An arginine projects from a helix of NTP pyrophosphohydrolase from Cryobacterium, the target of this design. Around it lie more arginines, a glutamate and a nonpolar patch of leucines and valine, with a second helix and its adjoining loop nearby. The binder is a nanobody of 123 residues. All structures and binding outcomes described here are computed, and none has been measured.

Target sequence: MTAVTASDLRGRTHITSRALTRLIRVLSAEALTVSADQVTVGLTDAAGRLAVHVRAPIGITSLSATRSWPDPHSDGTVLQRTERARQHIRLETGRLTGTDVAHVIVQVSGATINPEGRRLL

Starting nanobody: QVQLQESGGGLVQAGGSLRLSCTASGRTSSIVLMGWFRQAPGKEREFVATVLWSGRVTDYADSVKGRFTISRDNAKNTVYLQMNSLKPEDTAVYYCAALVSVRGRGPELYDYWGQGTQVTVSS

Modelled complex:
């Protein structure tokens, strides 16, 4: 038995998979610098814990890609950025929801060239 | 506790625009997402739009993409829903919602809801 049922207390609602999916989708979009509609989130059970699968492109900017020398604001390689995104999604999902997250898999489907800087969407 | 106060609803002709506002008060530092849902008579409440409270990332229901824009003003603890190109199908009571995290042991996310504001789009 995982959680206390909703409506045990006034003003409290048990988290649903839809609410959790919506949160993870926007966290992933932020971490990968893409629009939320480019992110697909799957939730599955892993031995009683939450397993998260995220499929999305990763965002880059054309100006960041053309900066010379080592860019001190560079986020690193796609692999490094993906690993940081995975860690961020796992930690923030656990912190914000209290769920026991077994792992997060981030499958990068490609790159998306963003306009100069991430546009405010 | 988080309290939500909506405003901006009304009657508008098809093709018109409205802007809804929702101001949060109380323990607003615990807000994770804010957004909008709507419910037409006899239908289930449906998701419309949301914004990540700590960032600027947004998400929309397919039915409103390109027509509605959610935005926030953290200094005023307020979210806005700009609704353009309104259709009669957009007629509903619109509810502001906040997803609030209560830190501690266990999965404690709470939905808080405003009282709703009526939007009526006439053809």
């Amino acid at each position: 038995m995982t959680a206390v049922t909703a409506s045990d207390l006034r003003g409290r609602t048990h988290i649903t998979s839809r609410a959790l999916t919506r949160l993870i989708r926007v966290l992933s979009a932020e971490a990968l610098t893409v629009s939320a509609d480019q992110v697909t989130v799957g939730l599955t059970d892993a031995a009683g814990r939450l397993a998260v699968h995220v499929r999305a492109p990763i965002g880059i900017t054309s100006l960041s890609a053309t900066r010379s020398w080592p860019d001190p604001h560079s986020d690193g390689t796609v692999l490094q950025r993906t690993e940081r995104a995975r860690q961020h999604i796992r930690l923030e999902t656990g912190r914000l929801t209290g769920t026991d997250v077994a792992h997060v898999i981030v499958q990068v489907s490609g790159a998306t060239i963003n306009p100069e800087g991430r546009r405010l969407l | 506790q988080v309290q939500l106060q909506e405003s901006g609803g009304g009657l508008v002709q098809a093709g018109g625009s409205l802007r809804l506002s929702c101001t949060a008060s109380g323990r607003t530092s615990s807000i994770v997402l804010m957004g909008w849902f709507r419910q037409a008579p006899g239908k289930e409440r449906e998701f419309v739009a949301t914004v990540l409270w700590s960032g600027r990332v947004t998400d929309y229901a397919d039915s409103v993409k390109g027509r509605f824009t959610i935005s926030r003003d953290n200094a005023k603890n307020t979210v806005y829903l700009q609704m353009n190109s309104l259709k009669p199908e957009d007629t509903a009571v619109y509810y502001c919602a906040a997803l609030v995290s209560v830190r501690g042991r266990g999965p404690e996310l709470y939905d808080y809801w405003g009282q709703g504001t009526q939007v009526t789009v006439s053809s």

Numbering runs sequentially along each chain and follows no antibody scheme. In the starting model, the nanobody's first binding loop, CDR1, rests on target L23 and L96. CDR2 covers the target helix around R25, V26 and E30, CDR3 reaches target L96 through G98, and framework residues F37 and F47 lie against target R22. Each mutant is made from, and compared with, the best design so far, called the template.

V57L appears to compromise predicted binding severely. In the template, V57 of CDR2 fits against V26, A29 and E30 on the target helix. Leucine is also nonpolar, but it is longer and branches farther from the backbone, and the mutant cannot be placed reliably on the target. The space probably suits the more compact valine, which stays.

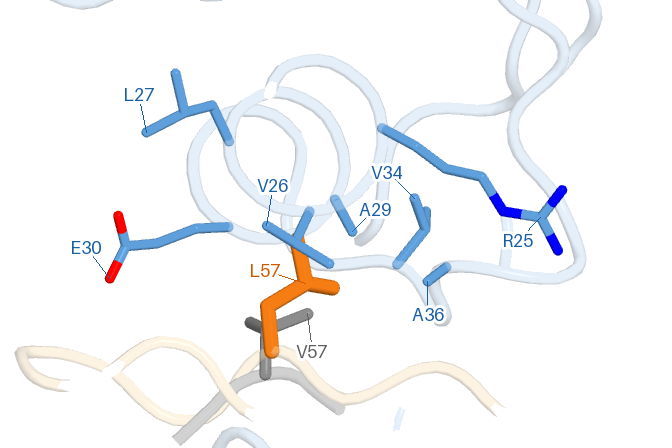
V57L laid onto the template's pose near target V26, A29 and E30, with the old side chain in gray, the new one in orange and target residues in blue. Dashes in these pictures mark polar contacts in a single prediction; the discussion ignores those that don't recur across predictions.

As a variant of the template, T50W+R56L is predicted to be a far weaker binder. Both positions belong to CDR2: T50 lies against target R22, while R56 only grazes target L120 and L121. The mutant has no dependable binding mode. A bulky tryptophan may crowd R22, but its effect cannot be separated from the loss of the binder's arginine, and both mutations are dropped.

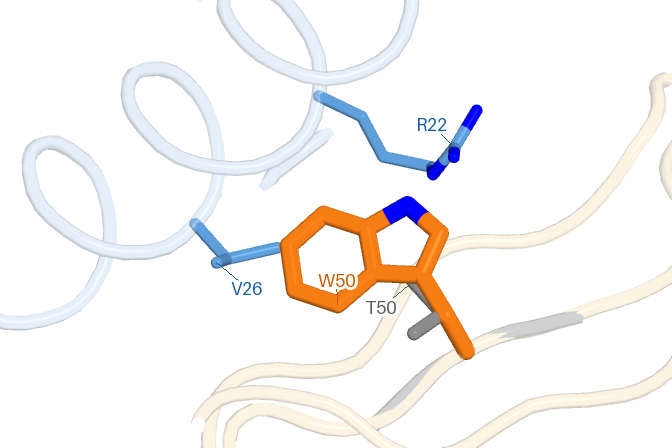
T50W superimposed on the template's pose, beside target R22 and V26.

With G55S, modelled binding improves. Glycine at this CDR2 position hardly reaches target E30, whereas serine rests against the glutamate and forms a hydrogen bond with it. A small hydroxyl donor is a natural partner for a carboxylate, which plausibly explains the gain. This mutant becomes the template.

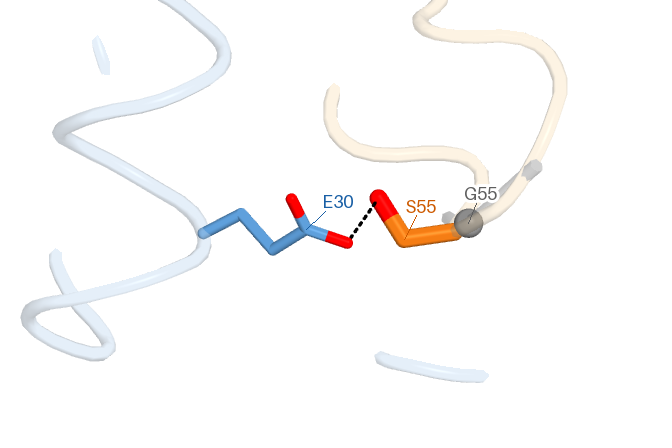
G55S and target E30.

The expected effect of T50I+D111G on affinity is strongly detrimental. In the current template, T50 just brushes target V26, and D111 of CDR3 lies against target T2. Isoleucine replaces a hydroxyl with a larger nonpolar group, while glycine removes a charged side chain and loosens the backbone. No convincing complex emerges, and either mutation could be responsible.

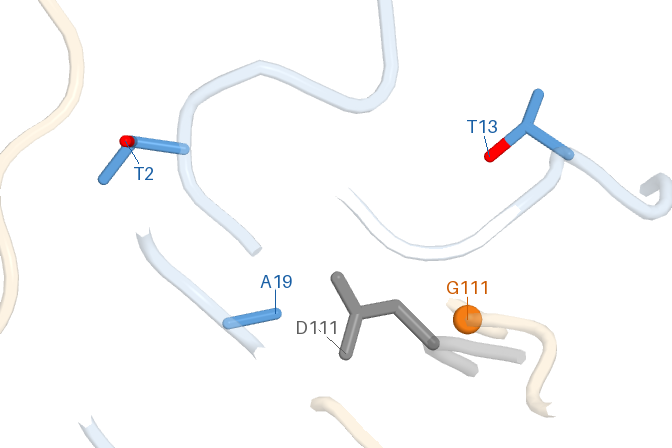
D111G with target T2, T13 and A19.

In the calculation, T50I+D59E appears to compromise binding severely. D59 of CDR2 forms a salt bridge with target R25 and touches target A36, but the mutant finds no well-defined position. Glutamate keeps the charge while carrying it one carbon farther out, which may spoil the fit. However, T50I is common to this mutant and the preceding one, so the loss cannot be assigned to D59E.

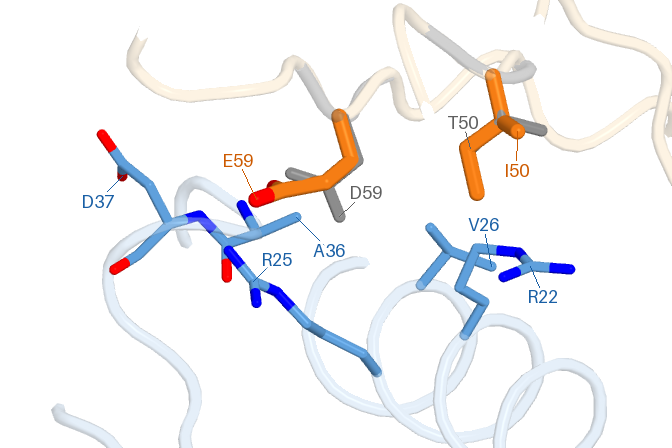
T50I+D59E overlaid on the template's pose, with target R22, R25, V26 and A36.

E108Y is predicted to be about as effective a binder as the template. E108 of CDR3 makes only glancing contact with target T97, and the tyrosine makes similarly faint contact with target L96. Neither side chain seems much engaged in this pose, which may be why an acid and an aromatic ring serve equally well. The template keeps E108.

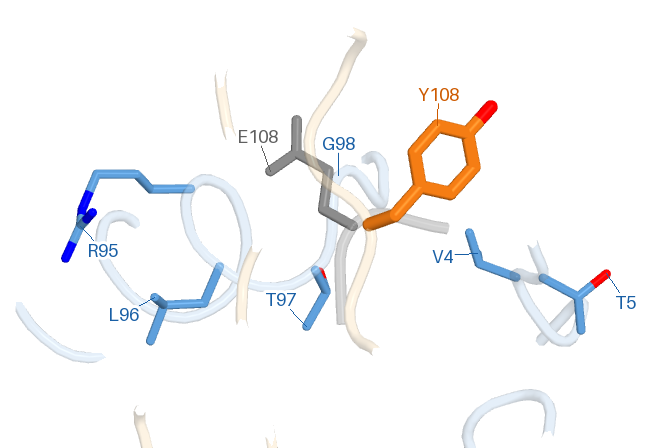
E108Y near target R95, L96, T97 and G98.

With S55G+D59E, predicted binding weakens sharply. Returning to glycine removes the hydroxyl that bonds to target E30, and D59E again lengthens the partner of target R25. The model no longer settles on a trustworthy complex. The earlier comparison of glycine and serine suggests that the reversion accounts for some of the loss, while the share due to D59E remains uncertain.

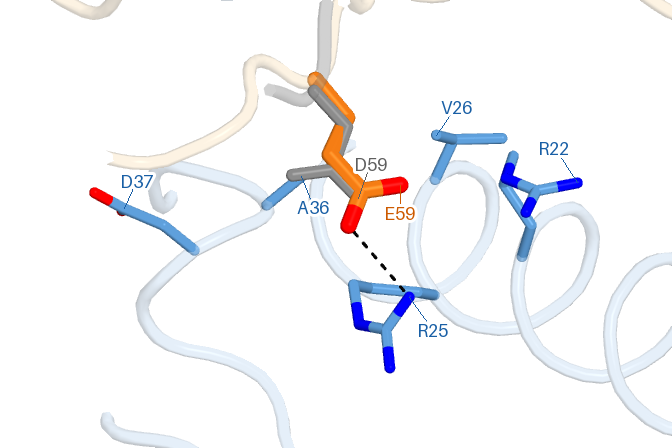
D59E among target R22, R25, V26, A36 and D37.

The computed effect of D59H on affinity is strongly detrimental. Here position 59 changes alone. Histidine is larger than aspartate and mostly uncharged, so it cannot reproduce the salt bridge with target R25, and its ring may fit poorly beside target A36. The mutant lacks a reliable placement, suggesting that a short acidic side chain helps to anchor CDR2.

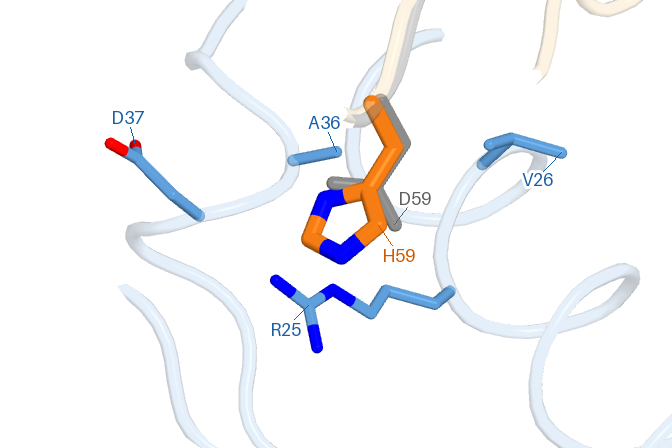
D59H laid onto the template's pose, with target R25, V26, A36 and D37.

L33K+S55D appears to compromise modelled binding severely. In the template, L33 of CDR1 meets target L23, and S55 bonds to target E30. The mutant yields no credible pose, and chemistry offers a possible reason for each mutation: lysine brings a charge to a nonpolar patch, and aspartate sets one acid beside another. Their separate costs are unknown.

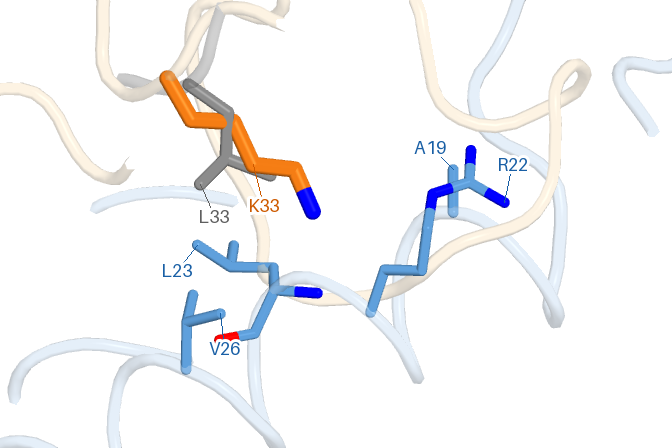
L33K superimposed on the template's pose, near target A19, R22, L23 and V26.

As a variant of the template, L52T is expected to be a much weaker binder. L52 of CDR2 lies on target V26 and L27, a nonpolar stretch of the helix. Threonine is shorter and partly polar, and with it the nanobody's position becomes uncertain. It probably cannot cover this surface as leucine does. The template still carries only G55S.

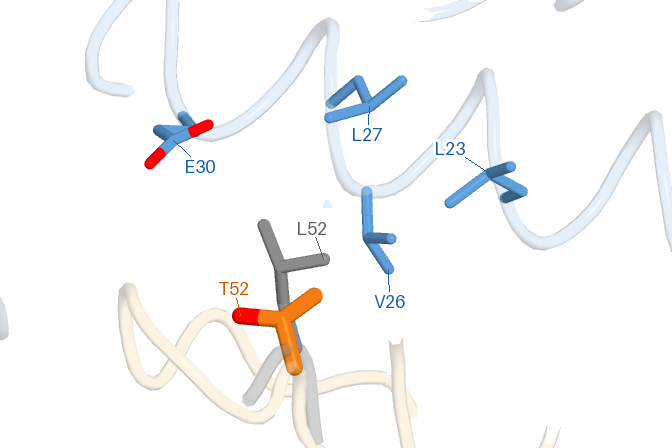
L52T overlaid on the template's pose, with target L23, V26, L27 and E30.

With P107T, predicted binding improves. Proline at this CDR3 position only skims target T97, whereas threonine settles against both T97 and G98 in the target loop. Removing the proline ring frees the backbone and may allow the closer approach. Binder Y110 loses its contact with target R12, but the exchange is favorable overall, and the template becomes G55S+P107T.

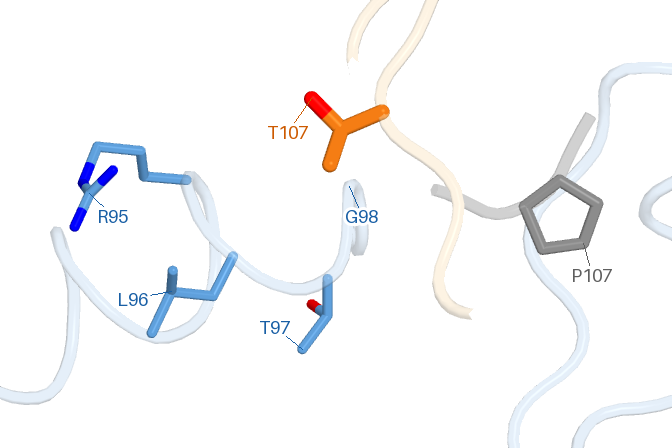
P107T near target T97 and G98, with the previous binder laid onto the new pose.

The expected effect of R105P on affinity is detrimental. Neither arginine nor proline at this CDR3 position keeps a consistent contact with the target, so contacts do not explain the result. Proline restricts the backbone and lacks an amide hydrogen, and it may disfavor the loop shape used in binding. R105 is retained.

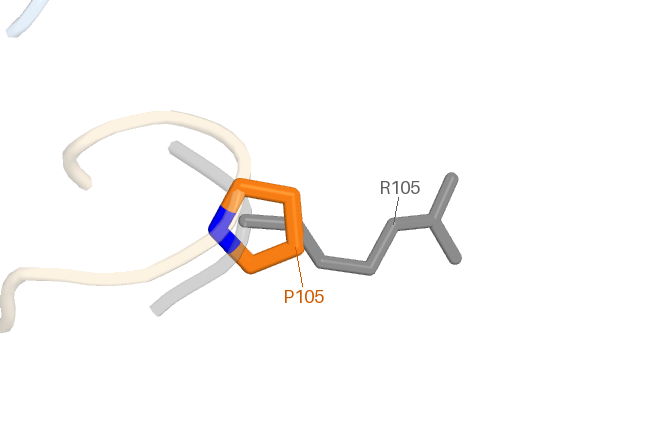
R105P, with no target residue close enough to be drawn.

According to the prediction, S101R+V102G appears to compromise binding severely. S101 of CDR3 lies against target L96 and hydrogen-bonds to its backbone. The arginine gives up these contacts and sits near target R95, another positive charge, and the nanobody shifts. Position 102 has no lasting contact as either valine or glycine. Repulsion and the lost hydrogen bond are plausible causes, although this mutant does not isolate them.

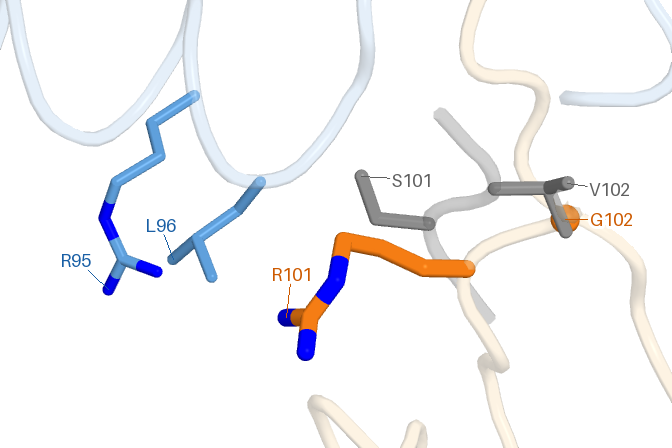
S101R+V102G beside target R95 and L96.

G106D is predicted to bind about as well as the template. This CDR3 position makes no persistent contact with the target before or after the mutation. The loop apparently tolerates an added side chain and a negative charge here without profiting from them, and the template is unchanged.

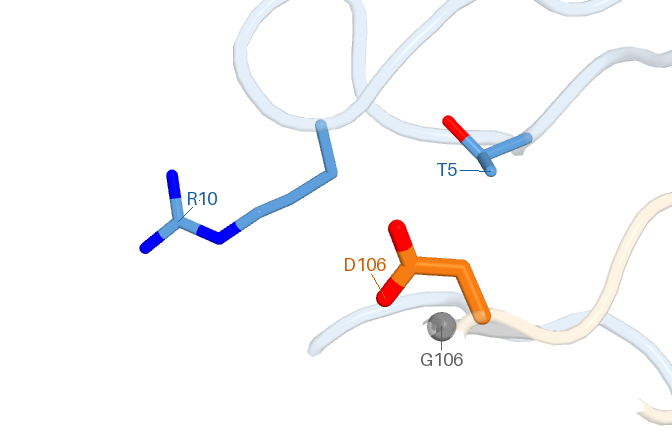
G106D with target T5 and R10.

With R103S+G104A, computed binding weakens greatly. R103 of CDR3 sits close to target R95, so removing its charge might seem helpful. Yet the serine finds no regular partner, the alanine gains only a light touch on target G98 where glycine had no steady contact, and the pose moves. These contacts hardly account for so large a loss. The loop may depend on the flexibility of G104, the long side chain of R103, or both.

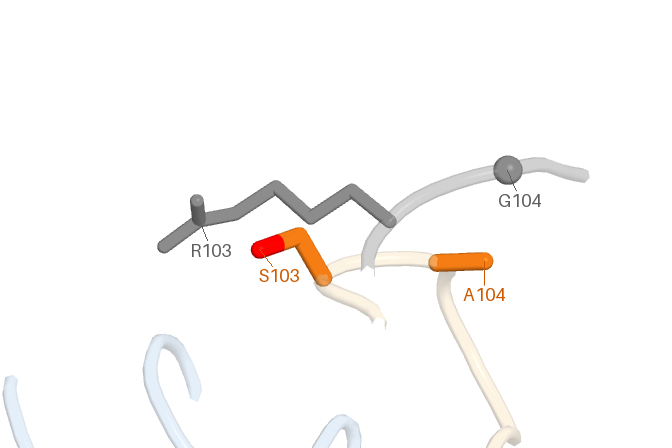
R103S+G104A, with the previous binder laid onto the new pose and no target residue near enough to be drawn.

The expected effect of V102G+G106D on affinity is beneficial. Neither position has a stable contact in the template, and even afterward G102 only brushes target R95 and L96, and D106 target I15. The larger changes occur elsewhere as the nanobody repositions. Binder L99 now meets target L96, R103 meets target G98, and T107 forms a backbone-to-backbone hydrogen bond with target T16. In exchange, binder L33 leaves target L23, F37 leaves target R22, and S101 loses its bond to the backbone of target L96.

Because G106D alone is neutral in the same template, V102G evidently contributes, perhaps by letting CDR3 bend differently. Whether it needs D106 is unknown, since it is never tested alone, and its poor showing alongside S101R suggests that its neighbors matter. Both mutations enter the template.

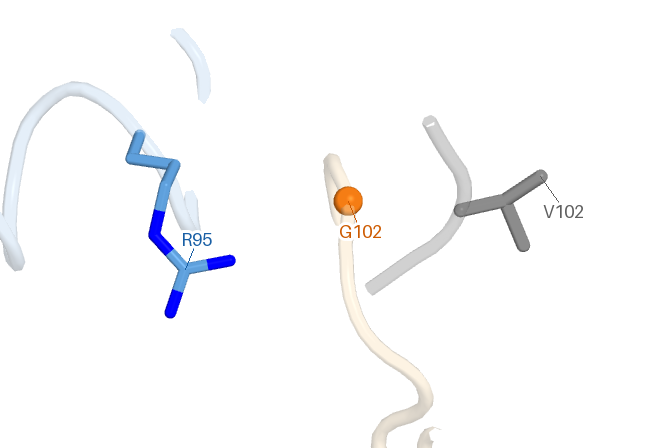
V102G near target R95, with the previous binder laid onto the new pose.

In this new template, R105P appears to compromise predicted binding severely. R105 still has no regular partner, and proline makes only slight contact with target T97. The nanobody shifts, however, and loses the newly gained contacts of L99 with target L96, R103 with target G98 and T107 with target T16, although L33 returns to target L23. Proline is thus unfavorable in both backgrounds, probably through its effect on the shape of the loop, and it is not kept.

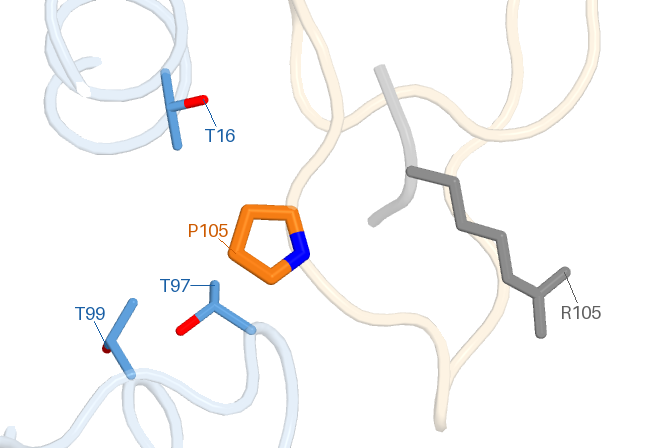
R105P with target T16, T97 and T99, the previous binder laid onto the new pose.

The best design overall is G55S+V102G+G106D+P107T. It is predicted to bind far better than the starting nanobody, and its interface is modelled with confidence.

Final nanobody: QVQLQESGGGLVQAGGSLRLSCTASGRTSSIVLMGWFRQAPGKEREFVATVLWSSRVTDYADSVKGRFTISRDNAKNTVYLQMNSLKPEDTAVYYCAALVSGRGRDTELYDYWGQGTQVTVSS

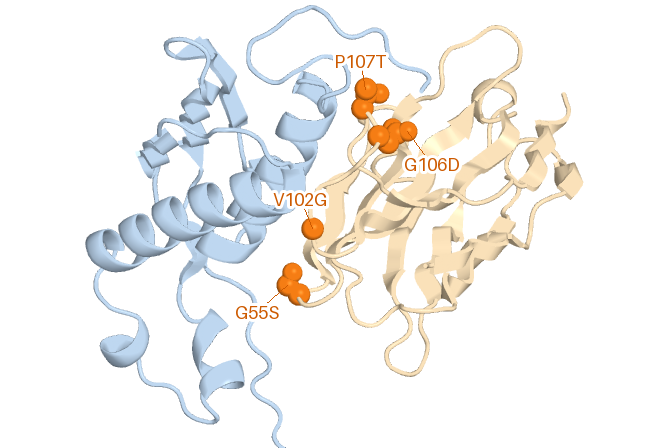
The whole final complex, with the target in pale blue, the binder in pale orange and the side chains that differ from the start as orange spheres.

The predictions favor a binder whose CDR2 closely matches the target helix. That means leucine at 52 and a compact valine at 57 over target V26, a small hydrogen-bond donor at 55 for target E30, and aspartate at 59 for target R25. In the final model the framework adds aromatic F47 against target R22 and positive K65 paired with target D37, although neither is tested by mutation.

In CDR3, the predictions favor glycine at 102 together with aspartate at 106, and threonine over proline at 107. In the resulting pose, the backbones of G104 and T107 bond to those of target L96 and T16, S101 bonds to target R95, and R103 lies along target T97 and G98. E108, replaceable in an earlier pose, now forms salt bridges with target R18 and R22. Nonpolar L99, with V32 of CDR1, covers target L96, while L109 covers target L23 and T97.

The predictions disfavor a longer side chain at 57, a shorter polar one at 52, histidine at 59 and proline at 105. With less certainty, because the evidence comes from paired mutations, they also argue against extra bulk at 50, a positive charge at 33 or 101, an acid at 55, glutamate at 59, and replacing R103 and G104 together.